# Mutational analysis of a nanobody interface on a bacterial cysteine methyltransferase

## The target surface and the starting design

The target was a cysteine methyltransferase from a bacterium, and the binder was a nanobody. The surface covered by the binder combined a helical stretch rich in acidic side chains with neighboring loops. Between the acids lay small apolar patches, so the site offered both hydrogen-bonding partners and places for greasy side chains to rest.

Target sequence: MIARELILETVMRIPEGRVATYGQVARAAGLPGRARLVGKSLRGLGAESIVPWQRVLGAGGRISIPDAQTARLQRDLLQDEGVRFSGKRVLLAGQLWDEGLDD

Starting nanobody sequence: QVQLVESGGRLVQTGGSLRLSCAASGDTSSVRMLGWFRQAPGKEREFVAAIHGSSGSTYYADSVAGRFTISRDNAKNTVALQMNSLKPEDTAIYYCAAYVRVGGLYIWAYWGQGTQVTVSS

The two are predicted to dock like this:
Amino acid sequence: MIARELILETVMRIPEGRVATYGQVARAAGLPGRARLVGKSLRGLGAESIVPWQRVLGAGGRISIPDAQTARLQRDLLQDEGVRFSGKRVLLAGQLWDEGLDD
Amino acid sequence: QVQLVESGGRLVQTGGSLRLSCAASGDTSSVRMLGWFRQAPGKEREFVAAIHGSSGSTYYADSVAGRFTISRDNAKNTVALQMNSLKPEDTAIYYCAAYVRVGGLYIWAYWGQGTQVTVSS
């Protein structure tokens, strides 16, 4: 089974208006410790993708995509979903997906 | 139920410019972005540019960045694509598309019929 497929399928399960960290997605996909692989698997997805890559964030609610255009798109798409920000970070309290959480 | 009608496609020479237009009508309340895709013969459809409805932010494929500009006329529910420094590689059918919320999904669900752009050497 291809790890990228597991990751994309996991991201597809994050509900509208909820977010998850890269580490959380890795755990929910059955790949604990593979947060960098999650980032790699989502790289290159953008406005054309049906995968809700915008719902996946860095630690502390950080939009950690280095490409400035794609980072703006992530913010725009999350705001369309009603996700709340404090400054440049997403407020994780009350908005985290409830799977793959660290104990 | 969004209808999209493109116009402006034509034959132009390398180095030339062209402006495409797209009029959106129908129930646009779920539309989050309007954008342009293109499909060259024998190739898959590829993203070109998009403009976000509420923020006005613009997004471009790397292959067109700096040469193409997407803009919106909110009063007329239209978007335009200004294409400068055209190359033969830009030859394609250009499609206007709408990014919408359908159920719990956000997808490019509505497409125009396309307008042909041909860039000659």

Residues were numbered sequentially along each chain, not by an antibody scheme. In the starting model, the nanobody's CDR2 lay over the target helix: H52, S55, S57 and Y59 all reached the target's D76, and H52 also bonded to D80. Y59 spread over Q69, R72 and L73 of the target. From CDR1, R32 lay against D80 and M33 against L73. CDR3 covered the loops, with R101 and Y106 at E16, I107 at I50, and W108 at A47 and E48, while Y99 touched L77. Framework residues F37 and F47 rested on E48 and A47.

Every structure and every verdict on binding below was computed; none was measured. Each mutant was compared with the running best, which at the outset was the starting design.

## T to I at position 28

The first mutant replaced T28 in CDR1, a small polar residue with no steady contact to the target. If T to I at position 28 was introduced, the predicted verdict for binding was no change. The new isoleucine also found no steady partner on the target, and a side chain away from the interface would be expected to matter little. The starting design remained the running best.

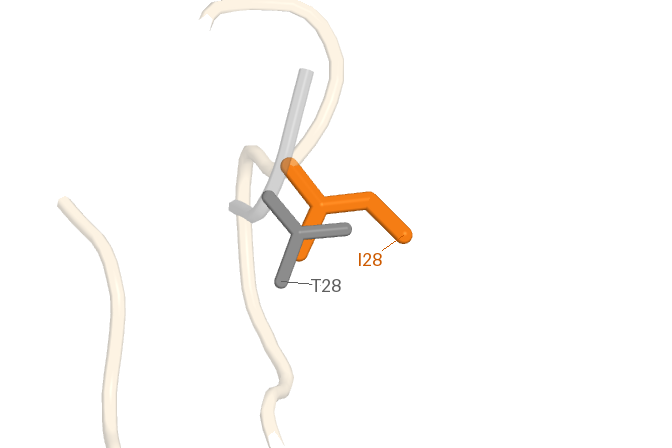
Close-up of T to I at position 28, with the old side chain in gray and the new one in orange; no target residue (blue in these close-ups) is near enough to be drawn. These views use one predicted model apiece and draw its polar contacts as dashes; the text counts only contacts that most of the models share.

## Y to F at position 99

Y99 in CDR3 lay against the target's L77. The mutation to F removed its hydroxyl and kept the aromatic ring. So, the Y99F mutant versus the running best: the mutant was predicted to bind weaker. F99 still touched L77, but the binder's F47 lost its contact with A47 of the target. That loss may have contributed, although the contacts at position 99 itself did not explain the result. The mutation was not carried forward.

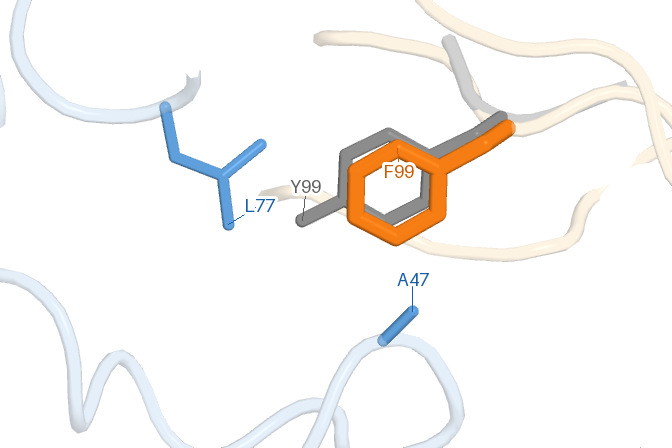
Close-up of Y to F at position 99, with target residues A47 and L77.

## H to R at position 52 and S to Y at position 54

This mutant changed two CDR2 residues. H52 lay against the target's D76 and D80 and hydrogen-bonded to D80, whereas S54 made only marginal contact with D80. H to R at position 52 with S to Y at position 54 was predicted to be a large loss for binding. R52 formed a salt bridge with D80 and still touched D76, but Y54 found no steady partner. Elsewhere the binder lost R32's contact with D80, S55's hydrogen bond to D76 and Y106's hydrogen bond to E16. The two larger side chains may have disturbed their surroundings, at a cost the new charge pair did not cover. The mutations were not separated, and the running best stood.

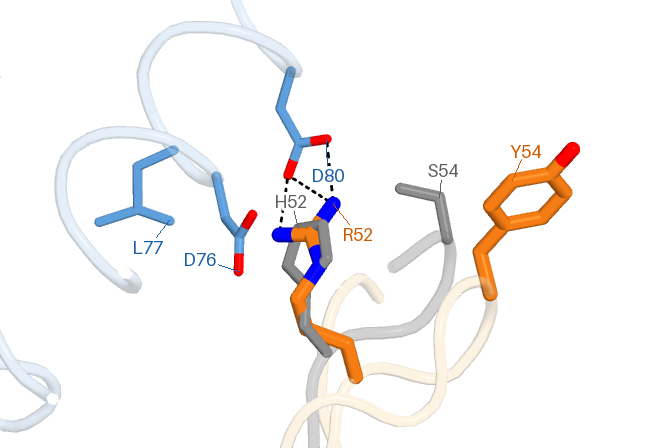
Close-up of H to R at position 52 and S to Y at position 54, with target residues D76, L77 and D80.

## S to T at position 55 and Y to L at position 59

Both mutations again fell in CDR2. S55 hydrogen-bonded to the target's D76; Y59 also bonded to D76 and covered Q69, R72 and L73. If S to T at position 55 and Y to L at position 59 were introduced together, the predicted verdict for binding was severe impairment. The model gave no reliable placement of the mutant on the target, so its contacts could not be read. Leucine cannot replace tyrosine's hydrogen bond, which may have contributed, but the pair left the responsible mutation unresolved. Neither was kept.

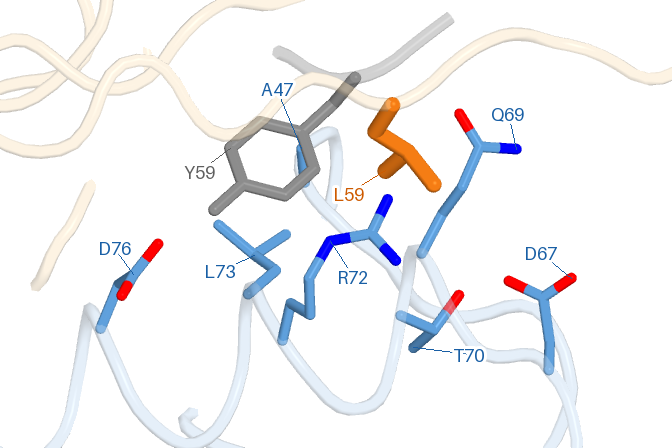
Close-up of Y to L at position 59, with target residues A47, D67, Q69, T70, R72, L73 and D76.

## S to P at position 57 and Y to F at position 106

S57 in CDR2 hydrogen-bonded to D76 of the target. Y106 in CDR3 hydrogen-bonded to E16 and lay against E16 and E81. The mutant carried P at the first position and F at the second. So, the double mutant versus the running best: the mutant was predicted to bind far weaker. Again the model did not settle on a trustworthy arrangement. Neither new side chain can donate a hydrogen bond to an acid, a plausible handicap here, but the share of each mutation remained unknown. The starting design was retained.

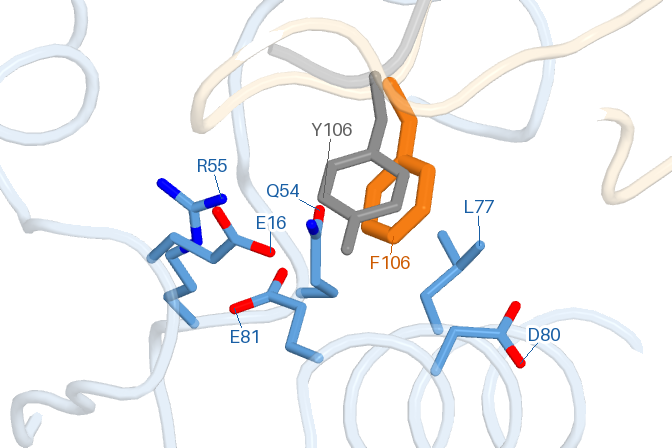
Close-up of Y to F at position 106, with target residues E16, Q54, R55, L77, D80 and E81.

## S to N at position 57

Here S57, with its hydrogen bond to the target's D76, was exchanged for asparagine alone. S to N at position 57 was predicted to be a gain for binding. N57 kept the bond to D76, and the side chain of Y59 gained one to the backbone of L73, while the backbone of T58 lost its bond to R72. Asparagine is longer than serine but still polar, which may have suited the reach to an acid. N57 was carried forward, making this mutant the new running best.

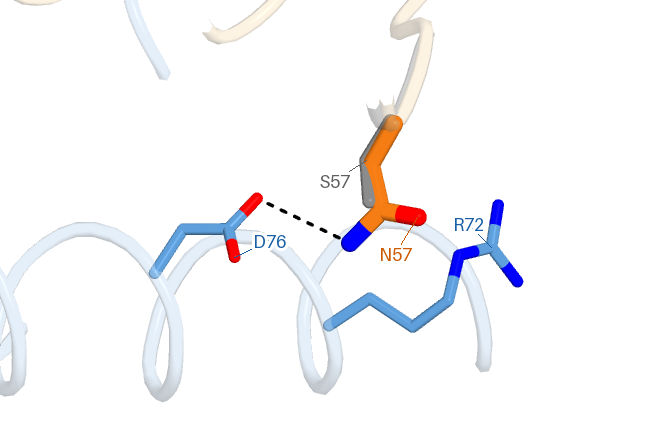
Close-up of S to N at position 57, with target residues R72 and D76.

## G to R at position 104

G104 in CDR3 made only slight contact with the target's E16. Arginine introduced a long, positively charged side chain. If G to R at position 104 was introduced, the predicted verdict for binding was no change. R104's side chain bonded to the backbone of M12 and its own backbone bonded to R55, while the neighboring L105 settled against P52. However, the new charge sat close to that of the target's R55, and this repulsion may have offset the added contacts. The running best stayed as it was.

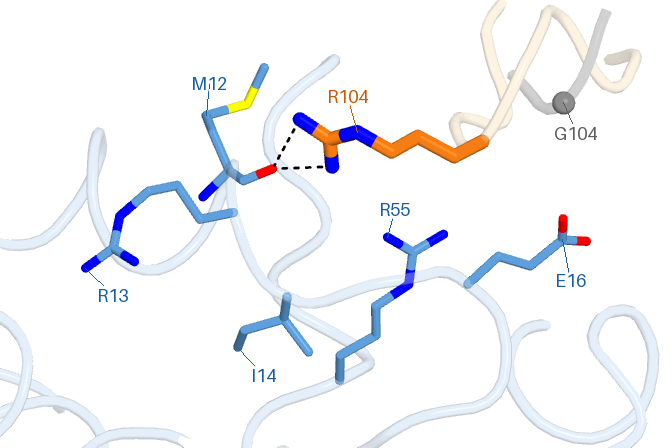
Close-up of G to R at position 104, with target residues M12, R13, I14, E16 and R55.

## S to T at position 55 and V to I at position 100

S55 still hydrogen-bonded to the target's D76, whereas V100 in CDR3 had no steady contact. Each mutation added a little apolar bulk. So, the S55T and V100I mutant versus the running best: the mutant was predicted to bind weaker. T55 kept the bond and also lay against D76; I100 touched nothing steadily. The backbones of T58 and G104 gained bonds to R72 and R55, and L105 reached M12, but Y59 lost its bond to the backbone of L73. On balance these contacts did not explain the decline, and neither mutation was isolated. The running best was unchanged.

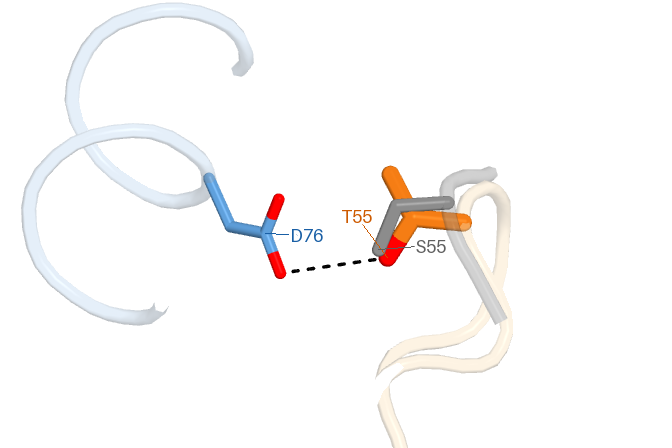
Close-up of S to T at position 55, with target residue D76.

## H to M at position 52 and W to Q at position 108

H52 still touched the target's D76 and D80 and bonded to D80. W108 in CDR3 bonded to the backbone of A47 and lay against E48. H to M at position 52 with W to Q at position 108 was predicted to be binding-neutral. M52 spread over D76, L77 and D80, and Q108 bonded to the backbone of E48. R32 now formed a salt bridge with D80, but M33 lost its contact with L73. Methionine's apolar contacts and glutamine's polar ones may have made up for what was removed, though opposing effects could also have canceled. The mutations were not adopted.

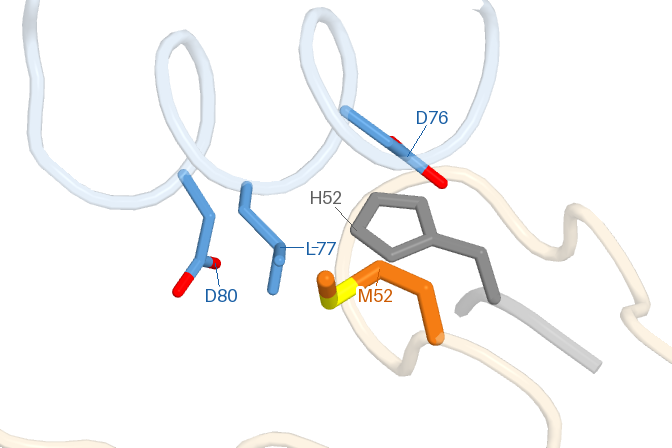
Close-up of H to M at position 52, with target residues D76, L77 and D80.

## N to W at position 57

N57, the residue adopted earlier, hydrogen-bonded to the target's D76. Tryptophan offered a large aromatic surface in its place. If N to W at position 57 was introduced, the predicted verdict for binding was impairment. W57 moved onto R72 and lost the bond to D76. Beside an acid, that aromatic contact was probably a poor exchange for a polar one. N57 was kept.

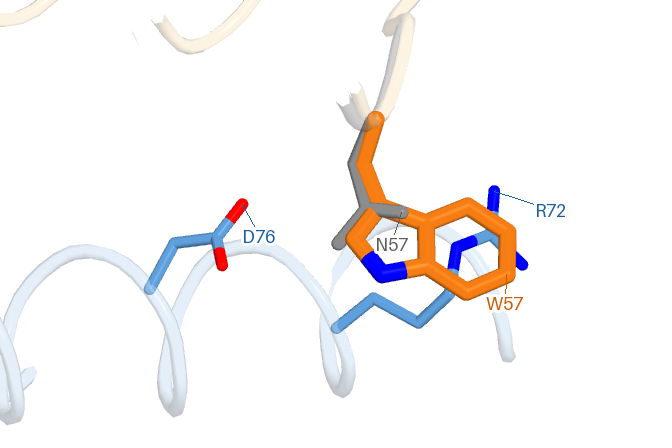
Close-up of N to W at position 57, with target residues R72 and D76.

## R to L at position 101

R101 in CDR3 formed a salt bridge with the target's E16. Leucine removed the charge and left a shorter, apolar side chain. So, the R101L mutant versus the running best: the mutant was predicted to bind tighter. L101 rested against E16, Y99 reached A47, L105 touched M12, and the backbone of G104 bonded to R55. In return, F37 and F47 lost their contacts with E48 and A47, and Y106 its bond to E16. A salt bridge at a water-exposed surface can contribute little, which may be why its loss was tolerated. L101 was carried forward alongside N57.

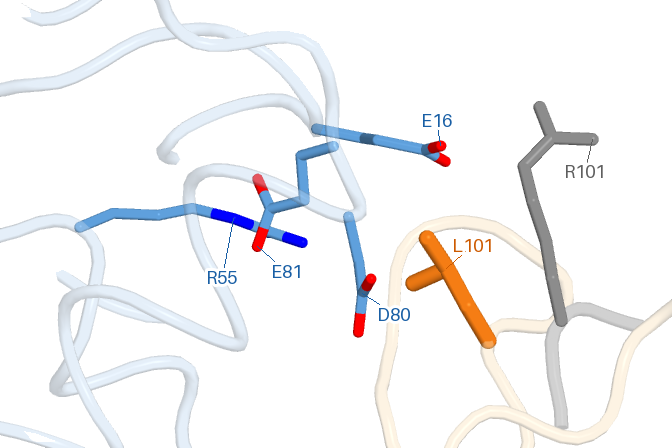
Close-up of R to L at position 101, with target residues E16, R55, D80 and E81.

## Y to F at position 106

In the new running best, Y106 lay against the target's Q54, L77 and E81 and bonded to the backbone of L77. Phenylalanine was now tested there alone. Y to F at position 106 was predicted to be binding-neutral. F106 kept all three neighbors and added D80, but gave up the hydrogen bond. The retained aromatic contact may have compensated for the missing hydroxyl. Y106 stayed in the running best.

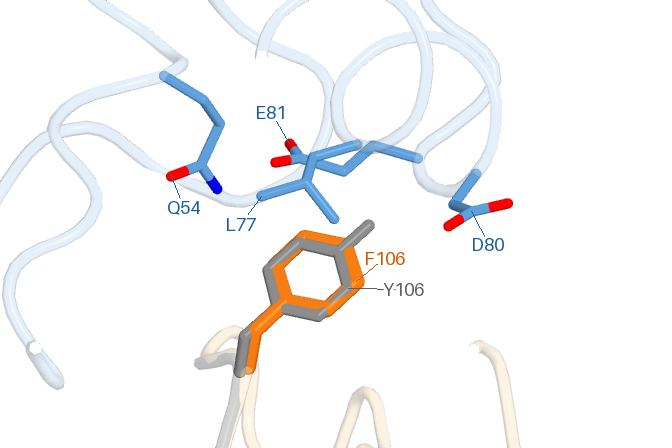
Close-up of Y to F at position 106, with target residues Q54, L77, D80 and E81.

## S to F at position 29

S29 in CDR1 had no steady contact with the target, and phenylalanine gave it a much larger aromatic side chain. If S to F at position 29 was introduced, the predicted verdict for binding was no change. F29 found no steady contact either, so its extra size probably went unused. The mutation was not carried forward.

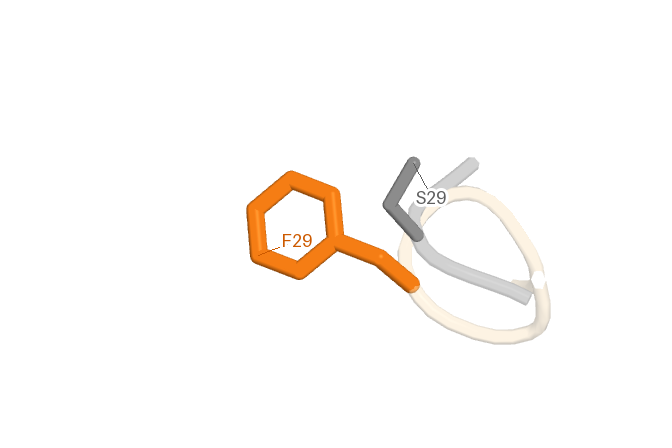
Close-up of S to F at position 29, with no target residue close enough to be drawn.

## Y to L at position 59

Y59 covered the target's Q69, R72 and L73, and bonded to D76 and to the backbones of R72 and L73. Leucine was now tried without a partner mutation. So, the Y59L mutant versus the running best: the two were predicted to bind the same. L59 kept Q69 and L73 but lost the hydrogen bonds, while N57 moved against R72. The remaining apolar contact may have been enough in this background. Y59 was retained.

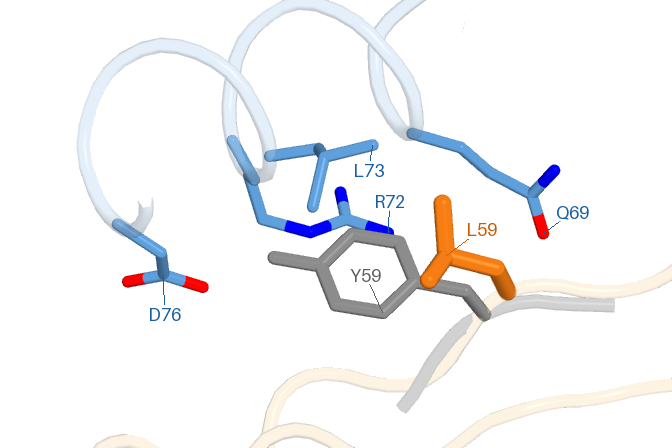
Close-up of Y to L at position 59, with target residues Q69, R72, L73 and D76.

## M to W at position 33

M33 in CDR1 rested on the target's L73. Tryptophan was a much bulkier apolar replacement. M to W at position 33 was predicted to be a large loss for binding. W33 touched L73, D76 and L77, and Y99 bonded to the backbone of A47, yet Y59 lost its bonds to the backbones of R72 and L73. Since Y59L had given up those same bonds without penalty, their loss alone was a weak explanation; the indole was perhaps simply too large for this spot. M33 was kept.

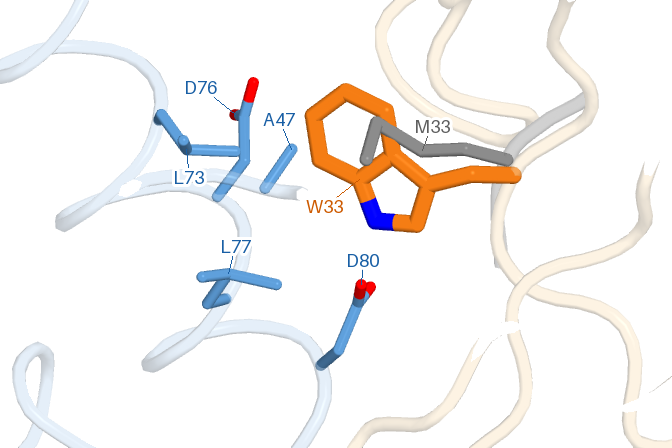
Close-up of M to W at position 33, with target residues A47, L73, D76, L77 and D80.

## Y to L at position 99 and Y to F at position 106

Y99 lay against the target's A47 and L77; Y106 covered Q54, L77 and E81 and bonded to the backbone of L77. Both tyrosines were replaced, by L and F respectively. If Y to L at position 99 and Y to F at position 106 were introduced together, the predicted verdict for binding was improvement. L99 made only marginal contact with L77, while F106 covered Q54, L77, D80 and E81. F37 and F47 regained E48 and A47, although W108 lost its contact with A47. Since Y106F alone had been neutral in this same background, the gain depended on Y99L, either by itself or in combination. Less bulk at position 99 may have let the framework aromatics settle. Both mutations were carried forward.

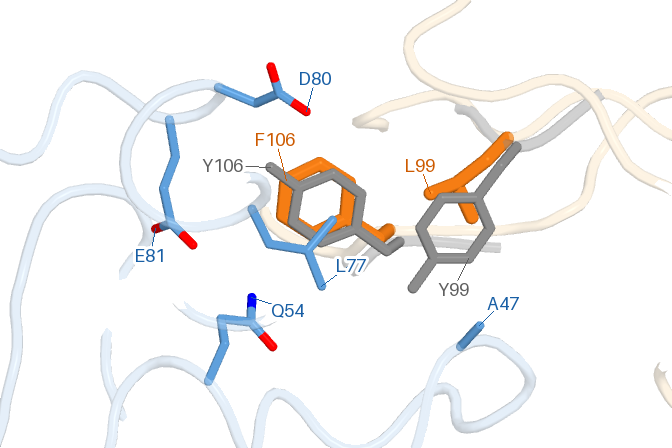
Close-up of Y to L at position 99 and Y to F at position 106, with target residues A47, Q54, L77, D80 and E81.

## Y to F at position 59 and W to E at position 108

Y59 bonded to the target's D76 and to the backbones of R72 and L73 while covering Q69, R72 and L73; W108 bonded to the backbone of A47. The mutant carried F59 and E108. So, this double mutant versus the running best: the mutant was predicted to bind far weaker. No dependable placement emerged, leaving no contacts to interpret. A negative charge at position 108, near the target's E48, may have been unfavorable, but the mutations were not separated. The running best was left unchanged.

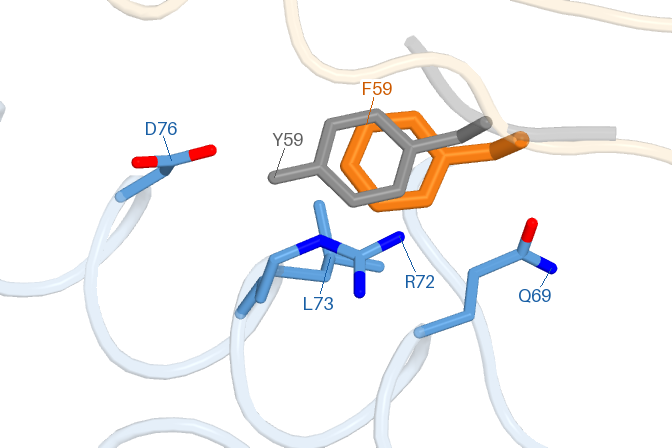
Close-up of Y to F at position 59, with target residues Q69, R72, L73 and D76.

## The final design

The best design overall was therefore the mutant carrying N57, L99, L101 and F106. It was predicted to bind far better than the starting design, with a confidently modeled interface.

Final nanobody sequence: QVQLVESGGRLVQTGGSLRLSCAASGDTSSVRMLGWFRQAPGKEREFVAAIHGSSGNTYYADSVAGRFTISRDNAKNTVALQMNSLKPEDTAIYYCAALVLVGGLFIWAYWGQGTQVTVSS

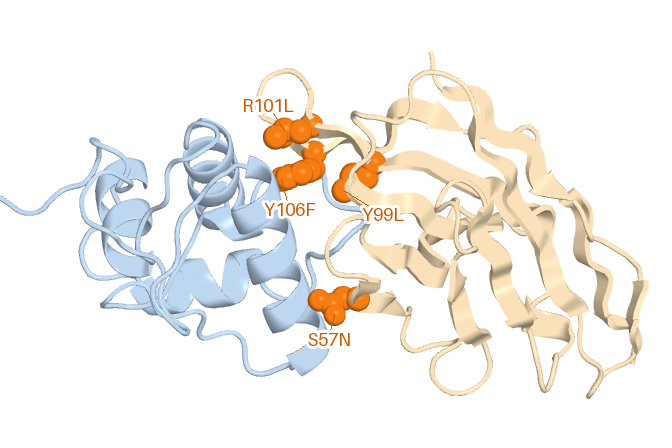
The whole final complex, with the target in pale blue, the binder in pale orange and the side chains that differ from the start as orange spheres.

## What this target wants from a binder

The predictions favored a CDR2 that met the target's acidic helix with compact polar side chains. Position 57 was the clearest case: asparagine beat serine, and tryptophan, which lost the bond to D76, was worse. Serine at position 55 was best left alone, since both mutants carrying threonine fared worse, though never with threonine by itself. Position 52 accepted methionine alongside W108Q, while arginine appeared only in a poor pair; a salt bridge to D80 was no guarantee of a gain. Position 59 needed apolar contact with Q69 and L73, and its hydrogen bonds seemed dispensable in the later background.

In CDR1, position 33 favored methionine on L73 over the bulkier tryptophan. Positions 28 and 29 pointed away from the target and offered little leverage.

In CDR3, the predictions favored apolar side chains: leucine at position 101 over an arginine paired with E16, and an aromatic at position 106 across Q54, L77 and E81, with or without the hydroxyl. Leucine at position 99 was favored together with F106, although its own contacts were slight. Position 108 accepted a neutral polar residue in one pair, but an acid there was suspect. Added positive charge near R55 brought no gain. The general advice is to keep polar partners for D76, fill the apolar patches without excess bulk, and avoid placing like charges together.